Client: The target is a ribosome-associated protein from Clostridia: MPSKNVPITTPSIRLDQFLKWAGIAATGGQAKEMIAGGLVRVNGQTEKRRSHPIGPGDEVEIKGDSYKLTAAPVD

The starting antibody Fv, numbered sequentially along each chain, is: VH: EVQLLESGGGLVQPGGSLRLSCAASGFTFRNYRMSWVRQAPGKGLEWVSAILINGDITYYADSVKGRFTISRDNSKNTLYLQMNSLRAEDTAVYYCAKNDIINNALTFWGQGTLVTVSS VL: DIQMTQSPSSLSASVGDRVTITCRASQSVDDDLNWYQQKPGKAPKLLIYAAKNLYSGVPSRFSGSGSGTDFTLTISSLQPEDFATYYCQQTFISSTTFGQGTKVEIK

The predicted pose of the binder on its target:
């Protein structure tokens, strides 16, 4: 599956907040369930901690879709 | 400097339509989720709609679902709100606002455009 | 939807007073709670994000606390420029909602 770039303006973001920001989860509850259920991979490895920090260069995979975090300038 | 300039407000009869625009500058528009928030005269803030960075995911308040359509043109740095089947309760100042990754907070707001729906 | 209820709806205070505004969510919103200030005829401005984090350029007399359902905005020593209406906002779900507002007036 082609990767989607998701720019972020912070050095890091919590995994659950990223799922909400990218629209992968519509609610914090959905984000928690996806992560705790083992549906989310970070850099190829399953991640079950919703507060796990991710940042530019990291890749998140869920449901066959891939998302790459990229650095964006703070305006 | 960040600027958000709303336009397209005005007086419209119930059942009518109006299209709001928001011209963005001073930041990389395509990197941010954008929102519309409205405020009826003398009342509190009510979120209306949001659109994600590439426009493929949209969210609406229940009060406007099926009547309003949010869209964006990243090549023109412009956010839109198409409002159909307008009702008196849609009368408000409509703010364009920039969502930031910091807790999806609305870190910058335009000055708003007034929509009045009355006979 | 998650209803956000602010208390009080309005208050009168003097310069130098400590002011506390509360916000209660109808269900847990974790720390996904922002606070805004709005002056008459102006757009709102962000004060606090994620319950307790002071936004850039906001004076340190503003602070936020709480998690889950109960949140507090505190102004430690009220200044003349702080007379405004304050709103909380949950961002836990995509259908974000604001509290009804708390108007802080000069006594």
């Amino acid at each position: 599956m082609p990767s989607k770039n998701v720019p972020i303006t912070t050095p890091s973001i919590r995994l659950d907040q990223f799922l909400k920001w990218a629209g992968i989860a519509a609610t914090g509850g959905q984000a928690k369930e996806m992560i705790a259920g083992g549906l989310v991979r970070v850099n190829g490895q399953t991640e079950k901690r919703r507060s796990h920090p991710i940042g530019p260069g990291d890749e998140v995979e869920i449901k066959g879709d891939s998302y790459k975090l990229t650095a964006a300038p703070v305006d | 400097e960040v600027q958000l300039l709303e336009s397209g407000g005005g007086l419209v009869q119930p059942g009518g339509s109006l299209r709001l625009s928001c011209a963005a500058s001073g930041f990389t528009f395509r990197n941010y989720r954008m929102s519309w928030v409205r405020q009826a005269p003398g009342k509190g803030l009510e979120w209306v709609s949001a659109i994600l960075i590439n426009g493929d995911i949209t969210y609406y308040a229940d009060s406007v679902k099926g009547r309003f359509t949010i869209s964006r043109d990243n090549s023109k740095n412009t956010l839109y709100l198409q409002m159909n089947s307008l009702r008196a309760e849609d009368t408000a100042v409509y703010y364009c606002a920039k969502n930031d990754i910091i807790n999806n907070a609305l870190t910058f707001w335009g000055q708003g455009t007034l929509v009045t729906v009355s006979s | 939807d998650i209803q956000m209820t602010q208390s009080p709806s309005s208050l009168s205070a003097s310069v130098g007073d400590r002011v506390t505004i509360t916000c209660r969510a109808s269900q847990s919103v974790d720390d996904d709670l922002n606070w805004y200030q709005q002056k008459p005829g102006k757009a709102p401005k962000l004060l606090i994000y994620a319950a307790k984090n002071l936004y850039s350029g906001v004076p340190s007399r503003f602070s936020g606390s709480g998690s889950g359902t109960d949140f507090t905005l505190t102004i430690s020593s009220l200044q003349p420029e702080d007379f405004a209406t304050y709103y909380c906002q949950q961002t836990f779900i995509s259908s974000t909602t604001f509290g009804q507002g708390t108007k802080v007036e000069i006594k």

Consultant: All structures and effects here are computed, not measured, and come from comparing predicted interfaces.

Client: What does heavy-chain p.Tyr32Asn + p.Arg33Trp + p.Asn103Ser do?

Consultant: In CDR-H1, Tyr32 rests on target Thr9 and hydrogen-bonds to target Asp75, while Arg33 bonds to the backbone of target Lys20 and Trp21. Asn103 in CDR-H3 grazes target Gln17. The mutant is predicted to bind far worse. No reliable pose emerges, though losing arginine's hydrogen-bond donors is a plausible cause.

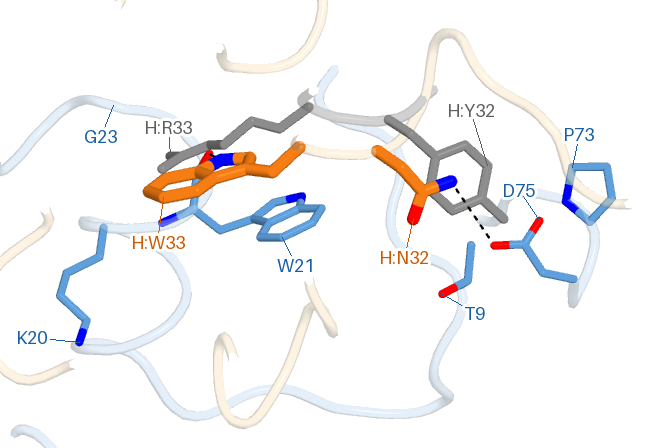
Heavy-chain p.Arg33Trp + p.Tyr32Asn near target Thr9, Lys20, Trp21 and Asp75, with old side chains gray, new ones orange and target residues blue. These views use one predicted model apiece and draw its polar contacts as dashes; only those that persist from model to model count as bonds in the text.

Client: And heavy-chain p.Asp100Glu + light-chain p.Phe92Trp?

Consultant: Asp100 brushes target Thr9 and Trp21. Phe92 in CDR-L3 lies against target Gly28, their backbones hydrogen-bonded. This mutant ranks higher and becomes the working design. Glu100 stays marginal, while Trp92 keeps the bond and also covers target Gly29, although light-chain Asp30 loses its salt bridge to target Lys32. Glycines leave a flat surface that probably suits the larger ring, but neither swap is isolated.

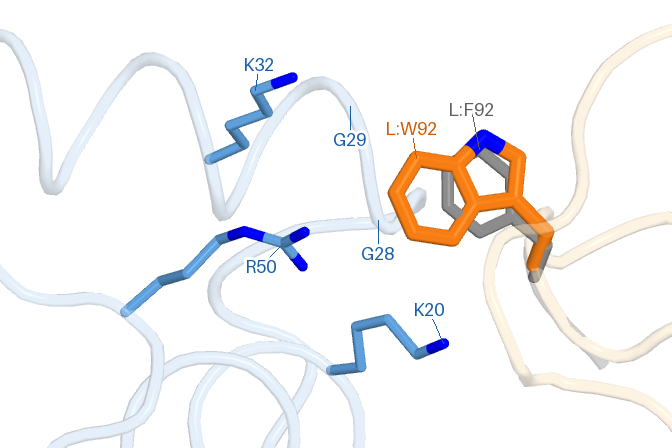
Light-chain p.Phe92Trp beside target Gly28 and Gly29.

Client: What about heavy-chain p.Thr28Asn + light-chain p.Asp30Gln?

Consultant: Thr28 in CDR-H1 bonds through its backbone to target Asp75, and Asp30 in CDR-L1 forms a salt bridge with target Arg50. The predicted effect is strongly negative. Asn28 keeps the backbone bond, but Gln30 offers the arginine only a neutral hydrogen bond, suggesting that the charge matters.

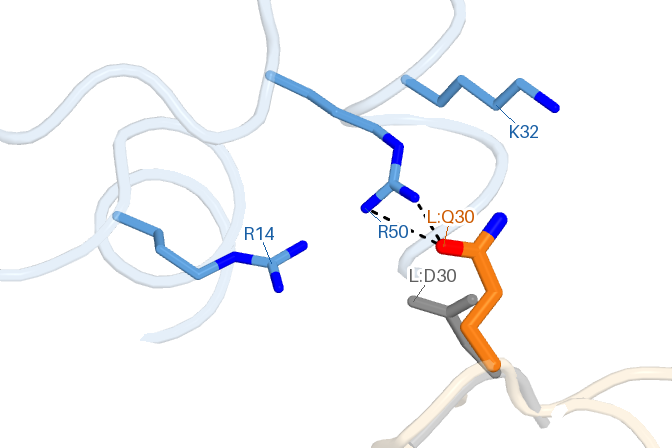
Light-chain p.Asp30Gln with target Arg14, Lys32 and Arg50.

Client: How does heavy-chain p.Tyr59Ala + p.Ile101Asp fare?

Consultant: Tyr59 in CDR-H2 skims target Gly23, Ala25 and Ala26. Ile101 in CDR-H3 nestles against target Ile8, Ile13 and Trp21. The mutant is a poorer predicted binder. Asp101 gains hydrogen bonds to target Thr9 and Thr10, but Ala59 makes no lasting contact, and heavy-chain Phe27 and Asn104 lose their packing. Those losses may outweigh the new bonds.

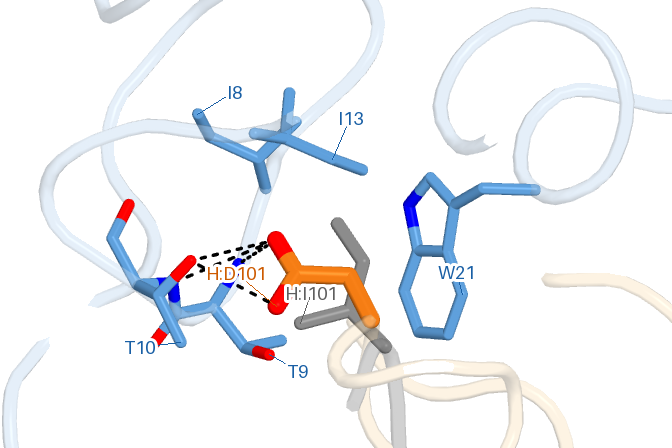
Heavy-chain p.Ile101Asp among target Ile8, Thr9, Thr10, Ile13 and Trp21.

Client: And heavy-chain p.Thr58Ile + p.Ile101Asp + p.Ile102Glu?

Consultant: Thr58 has no stable target contact, Ile101 occupies its hydrophobic patch, and Ile102 just reaches target Thr10. This ranks far lower. Asp101 again bonds to both target threonines, Ile58 stays clear, and Glu102 makes only glancing contacts. Adjacent acids at heavy-chain positions 100 to 102 may repel one another or be costly to strip of water.

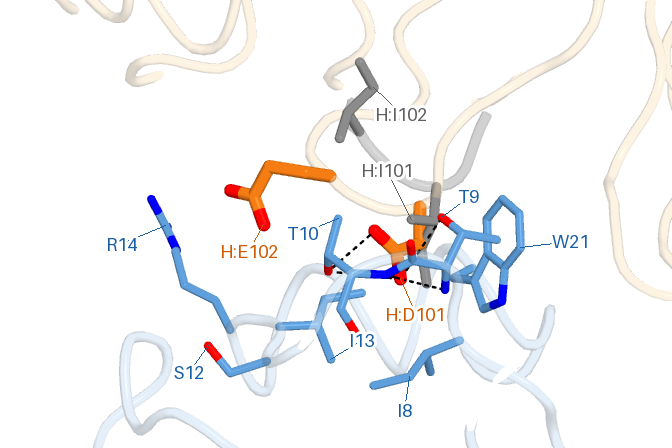
Heavy-chain p.Ile101Asp + p.Ile102Glu near target Thr9, Thr10, Ile13 and Arg14.

Client: What happens with heavy-chain p.Ile101Gly + light-chain p.Trp92Leu?

Consultant: Ile101 meets target Ile8, Ile13 and Trp21, and Trp92 covers target Gly28 and Gly29. The mutant is far inferior by the score, with no dependable pose to inspect. Shrinking both side chains presumably removes too much packing, and glycine may also loosen CDR-H3.

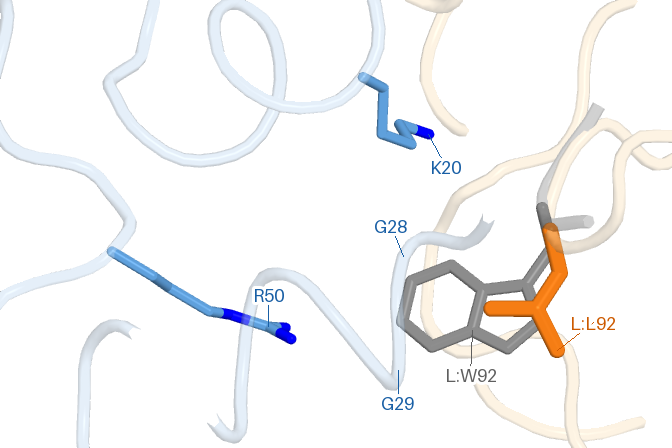
Light-chain p.Trp92Leu near target Gly28 and Gly29.

Client: And heavy-chain p.Asn31Val + p.Ile101Asp + p.Asn104Leu?

Consultant: Asn31 in CDR-H1 leans on target Pro7, Ile101 on the same hydrophobic patch, and Asn104 in CDR-H3 on target Trp21. This mutant is predicted to bind better and becomes the working design. Val31 adds target Pro73, Leu104 packs against target Trp21, and Asp101 bonds to the backbones and side chains of target Thr9 and Thr10. Nonpolar valine and leucine plausibly suit those rings. Asp101 also appears in two lower-ranked mutants, so its value seems to depend on the accompanying swaps.

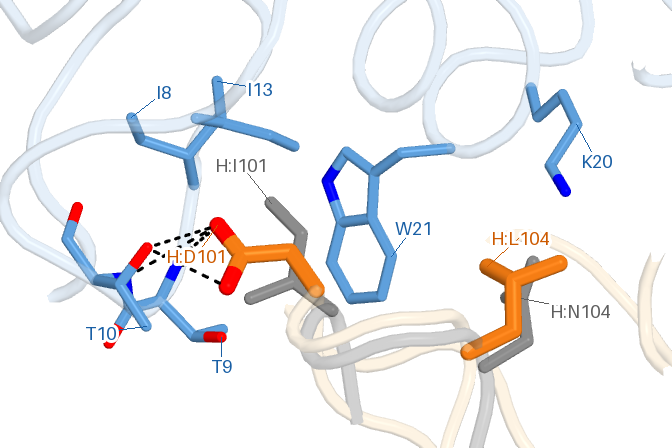
Heavy-chain p.Ile101Asp + p.Asn104Leu with target Thr9, Thr10 and Trp21.

Client: What of heavy-chain p.Arg33Met + p.Asn99Tyr + p.Asn103Gln?

Consultant: Arg33 bonds to the backbone of target Lys20 and Trp21, Asn99 in CDR-H3 grazes that tryptophan, and Asn103 now bonds to target Gln17. The result is a much poorer predicted binder. Met33 and Gln103 pack without those hydrogen bonds, and Tyr99 remains peripheral. Methionine's side chain cannot donate to backbone carbonyls, which probably contributes.

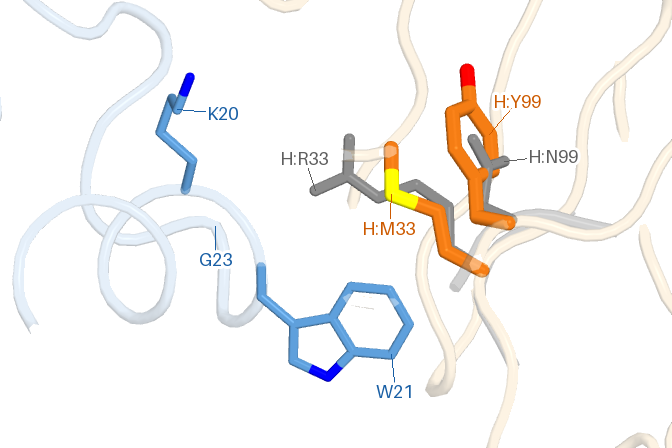
Heavy-chain p.Arg33Met + p.Asn99Tyr beside target Lys20, Trp21 and Gly23.

Client: How about heavy-chain p.Gly26Gln + p.Tyr32Thr + p.Asp101Glu?

Consultant: Gly26 brushes target Asp75, Tyr32 rests on target Thr9, and Asp101 bonds to both target threonines. It ranks much lower. Gln26 adds little, Thr32 loses contact, and Glu101 bonds to target Thr9 but not Thr10. The longer acid may fit poorly, and the missing ring may also count.

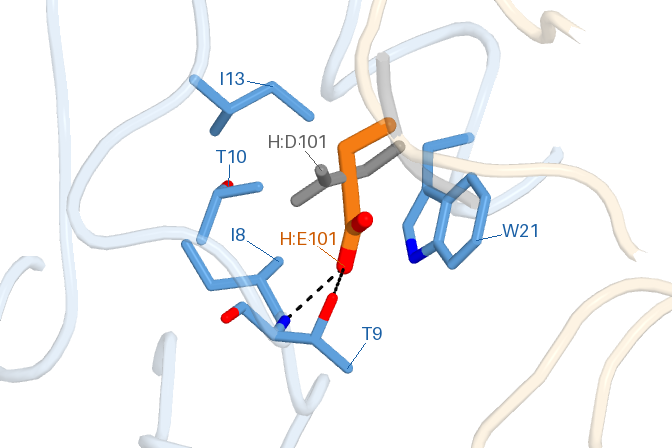
Heavy-chain p.Asp101Glu near target Thr9, Thr10 and Trp21.

Client: And heavy-chain p.Ile53Thr + p.Asp101Tyr?

Consultant: Ile53 in CDR-H2 sits against target Pro7, while Asp101 engages target Thr9 and Thr10. The predicted effect is sharply negative. Thr53 leaves the proline, and Tyr101 packs only against target Trp21. A bulky ring apparently cannot replace the aspartate's bonding network, though either loss could be responsible.

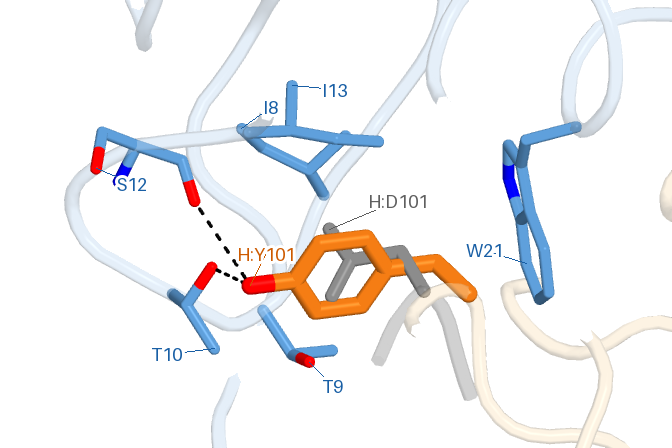
Heavy-chain p.Asp101Tyr with target Thr9, Thr10, Ile13 and Trp21.

Client: What does heavy-chain p.Phe27Leu + p.Asn99Asp + p.Asp101Glu give?

Consultant: Phe27 and Asn99 lightly touch target Asp75 and Trp21 respectively, and Asp101 holds the target's threonine pair. This mutant is predicted to bind far worse. Leu27 loses contact, Asp99 adds a charge without a target partner, and Glu101 again lacks the bonds to target Thr10. That recurrence suggests the acid's length matters.

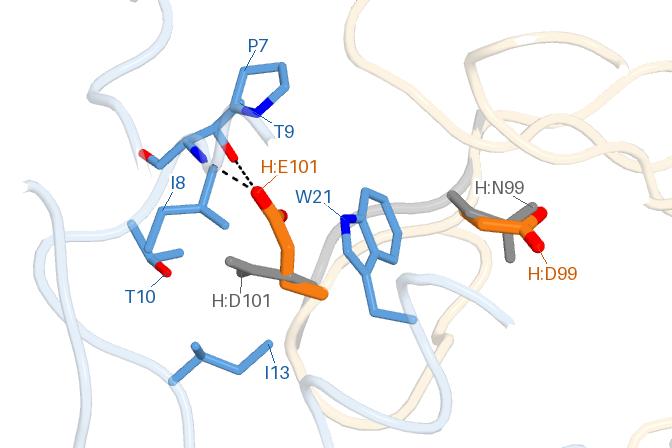
Heavy-chain p.Asp101Glu + p.Asn99Asp near target Thr9, Thr10 and Trp21.

Client: And heavy-chain p.Thr58Ile + p.Asn103Ser?

Consultant: Thr58 makes no lasting contact, and Asn103 bonds to target Gln17. The predicted effect is about neutral, so the working design stays. Ile58 remains clear of the target, while Ser103 bonds to the same glutamine through its backbone, perhaps making the asparagine dispensable.

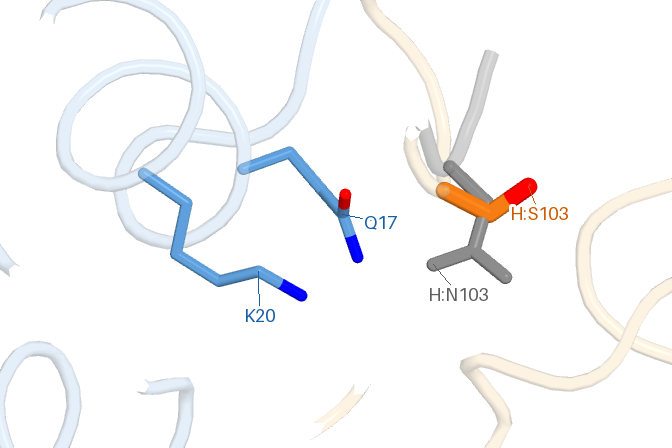
Heavy-chain p.Asn103Ser beside target Gln17 and Lys20.

Client: What about heavy-chain p.Leu52Val + light-chain p.Trp92Gln?

Consultant: Leu52 in CDR-H2 skims target Trp21, Ala22 and Gly23, and Trp92 covers target Gly28 and Gly29. The mutant is greatly inferior by the score. Val52 stays marginal, while Gln92 keeps the backbone bond but packs against neither glycine. Contacts gained elsewhere seemingly cannot make up for the ring.

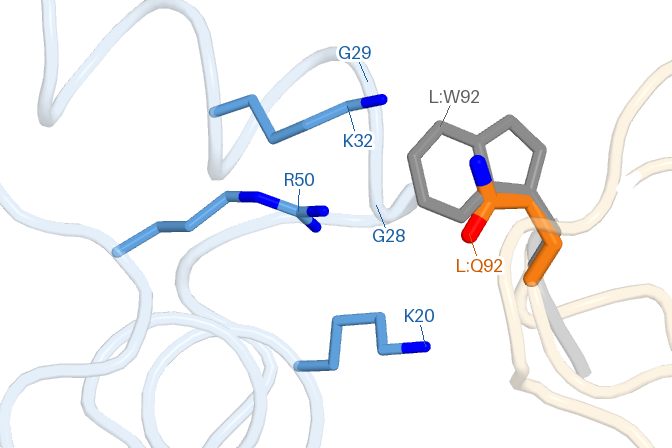
Light-chain p.Trp92Gln with target Gly28, Gly29 and Lys32.

Client: And heavy-chain p.Tyr32Leu + light-chain p.Trp92Leu?

Consultant: Tyr32 lies on target Thr9, and Trp92 on the target's glycine pair. This is a far poorer predicted binder. Leu32 makes only faint contact, Leu92 misses target Gly29, and several heavy-chain hydrogen bonds disappear. Branched leucine is probably a poor substitute for a flat ring at one or both sites.

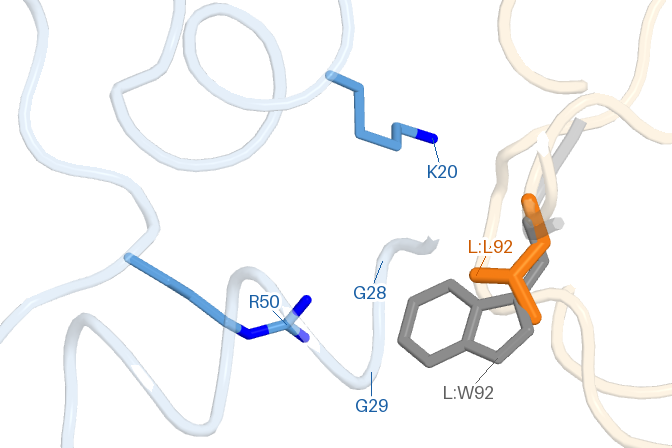
Light-chain p.Trp92Leu beside target Lys20, Gly28 and Gly29.

Client: How does heavy-chain p.Asn99Ile + light-chain p.Ile93Tyr fare?

Consultant: Asn99 grazes target Trp21, and Ile93 in CDR-L3 rests on target Thr27. The predicted effect is positive, and both swaps join the working design. Each new side chain merely brushes the target. Heavy-chain Glu100 gains a hydrogen bond to target Thr9, and light-chain Ser94 trades its backbone bond with target Ala26 for packing. These contacts do not clearly explain the gain.

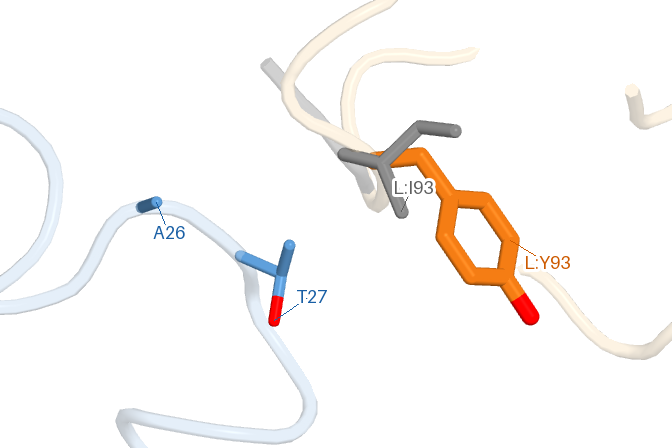
Light-chain p.Ile93Tyr near target Ala26 and Thr27.

Client: Which design ranks highest overall?

Consultant: That one, which is predicted to bind far better than the start, with a confidently modelled interface. It carries heavy-chain p.Asn31Val + p.Asn99Ile + p.Asp100Glu + p.Ile101Asp + p.Asn104Leu and light-chain p.Phe92Trp + p.Ile93Tyr.

Its sequence is: VH: EVQLLESGGGLVQPGGSLRLSCAASGFTFRVYRMSWVRQAPGKGLEWVSAILINGDITYYADSVKGRFTISRDNSKNTLYLQMNSLRAEDTAVYYCAKIEDINLALTFWGQGTLVTVSS VL: DIQMTQSPSSLSASVGDRVTITCRASQSVDDDLNWYQQKPGKAPKLLIYAAKNLYSGVPSRFSGSGSGTDFTLTISSLQPEDFATYYCQQTWYSSTTFGQGTKVEIK

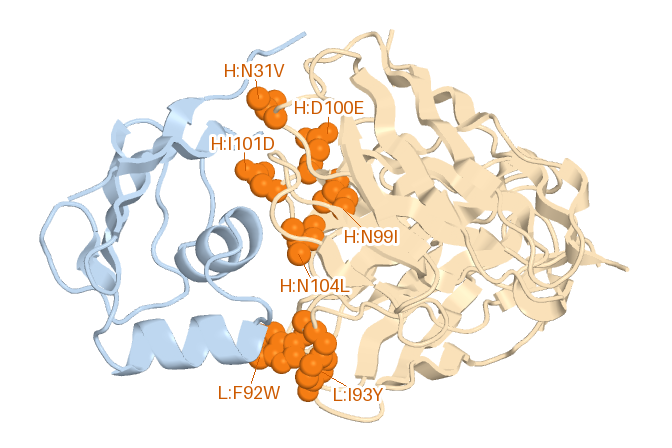
The whole final complex, with the target pale blue, the binder pale orange and side chains that differ from the start as orange spheres.

Client: What does this target want from a binder?

Consultant: Because the swaps come in groups, preferences at single positions are inferences. In the heavy chain, the predictions favor a short acid at 101 for target Thr9 and Thr10, accompanied by nonpolar Val31 against the target's prolines and Leu104 against its Trp21. They also favor keeping Arg33 as a donor to the target backbone, aromatic Tyr32 on target Thr9 and hydrophobic Ile53 on target Pro7.

In the light chain, they favor a broad aromatic at 92 over target Gly28 and Gly29, and an acid at 30 facing target Arg50. Light-chain Asp32, never varied, pairs with target Lys20 and Gln17.

Heavy-chain Ile58 and Ser103 appear tolerated. The predictions argue against leucine or glutamine at light-chain 92, glycine, glutamate or tyrosine at heavy-chain 101, three consecutive acids in CDR-H3, and giving up the hydrogen bonds of heavy-chain Arg33.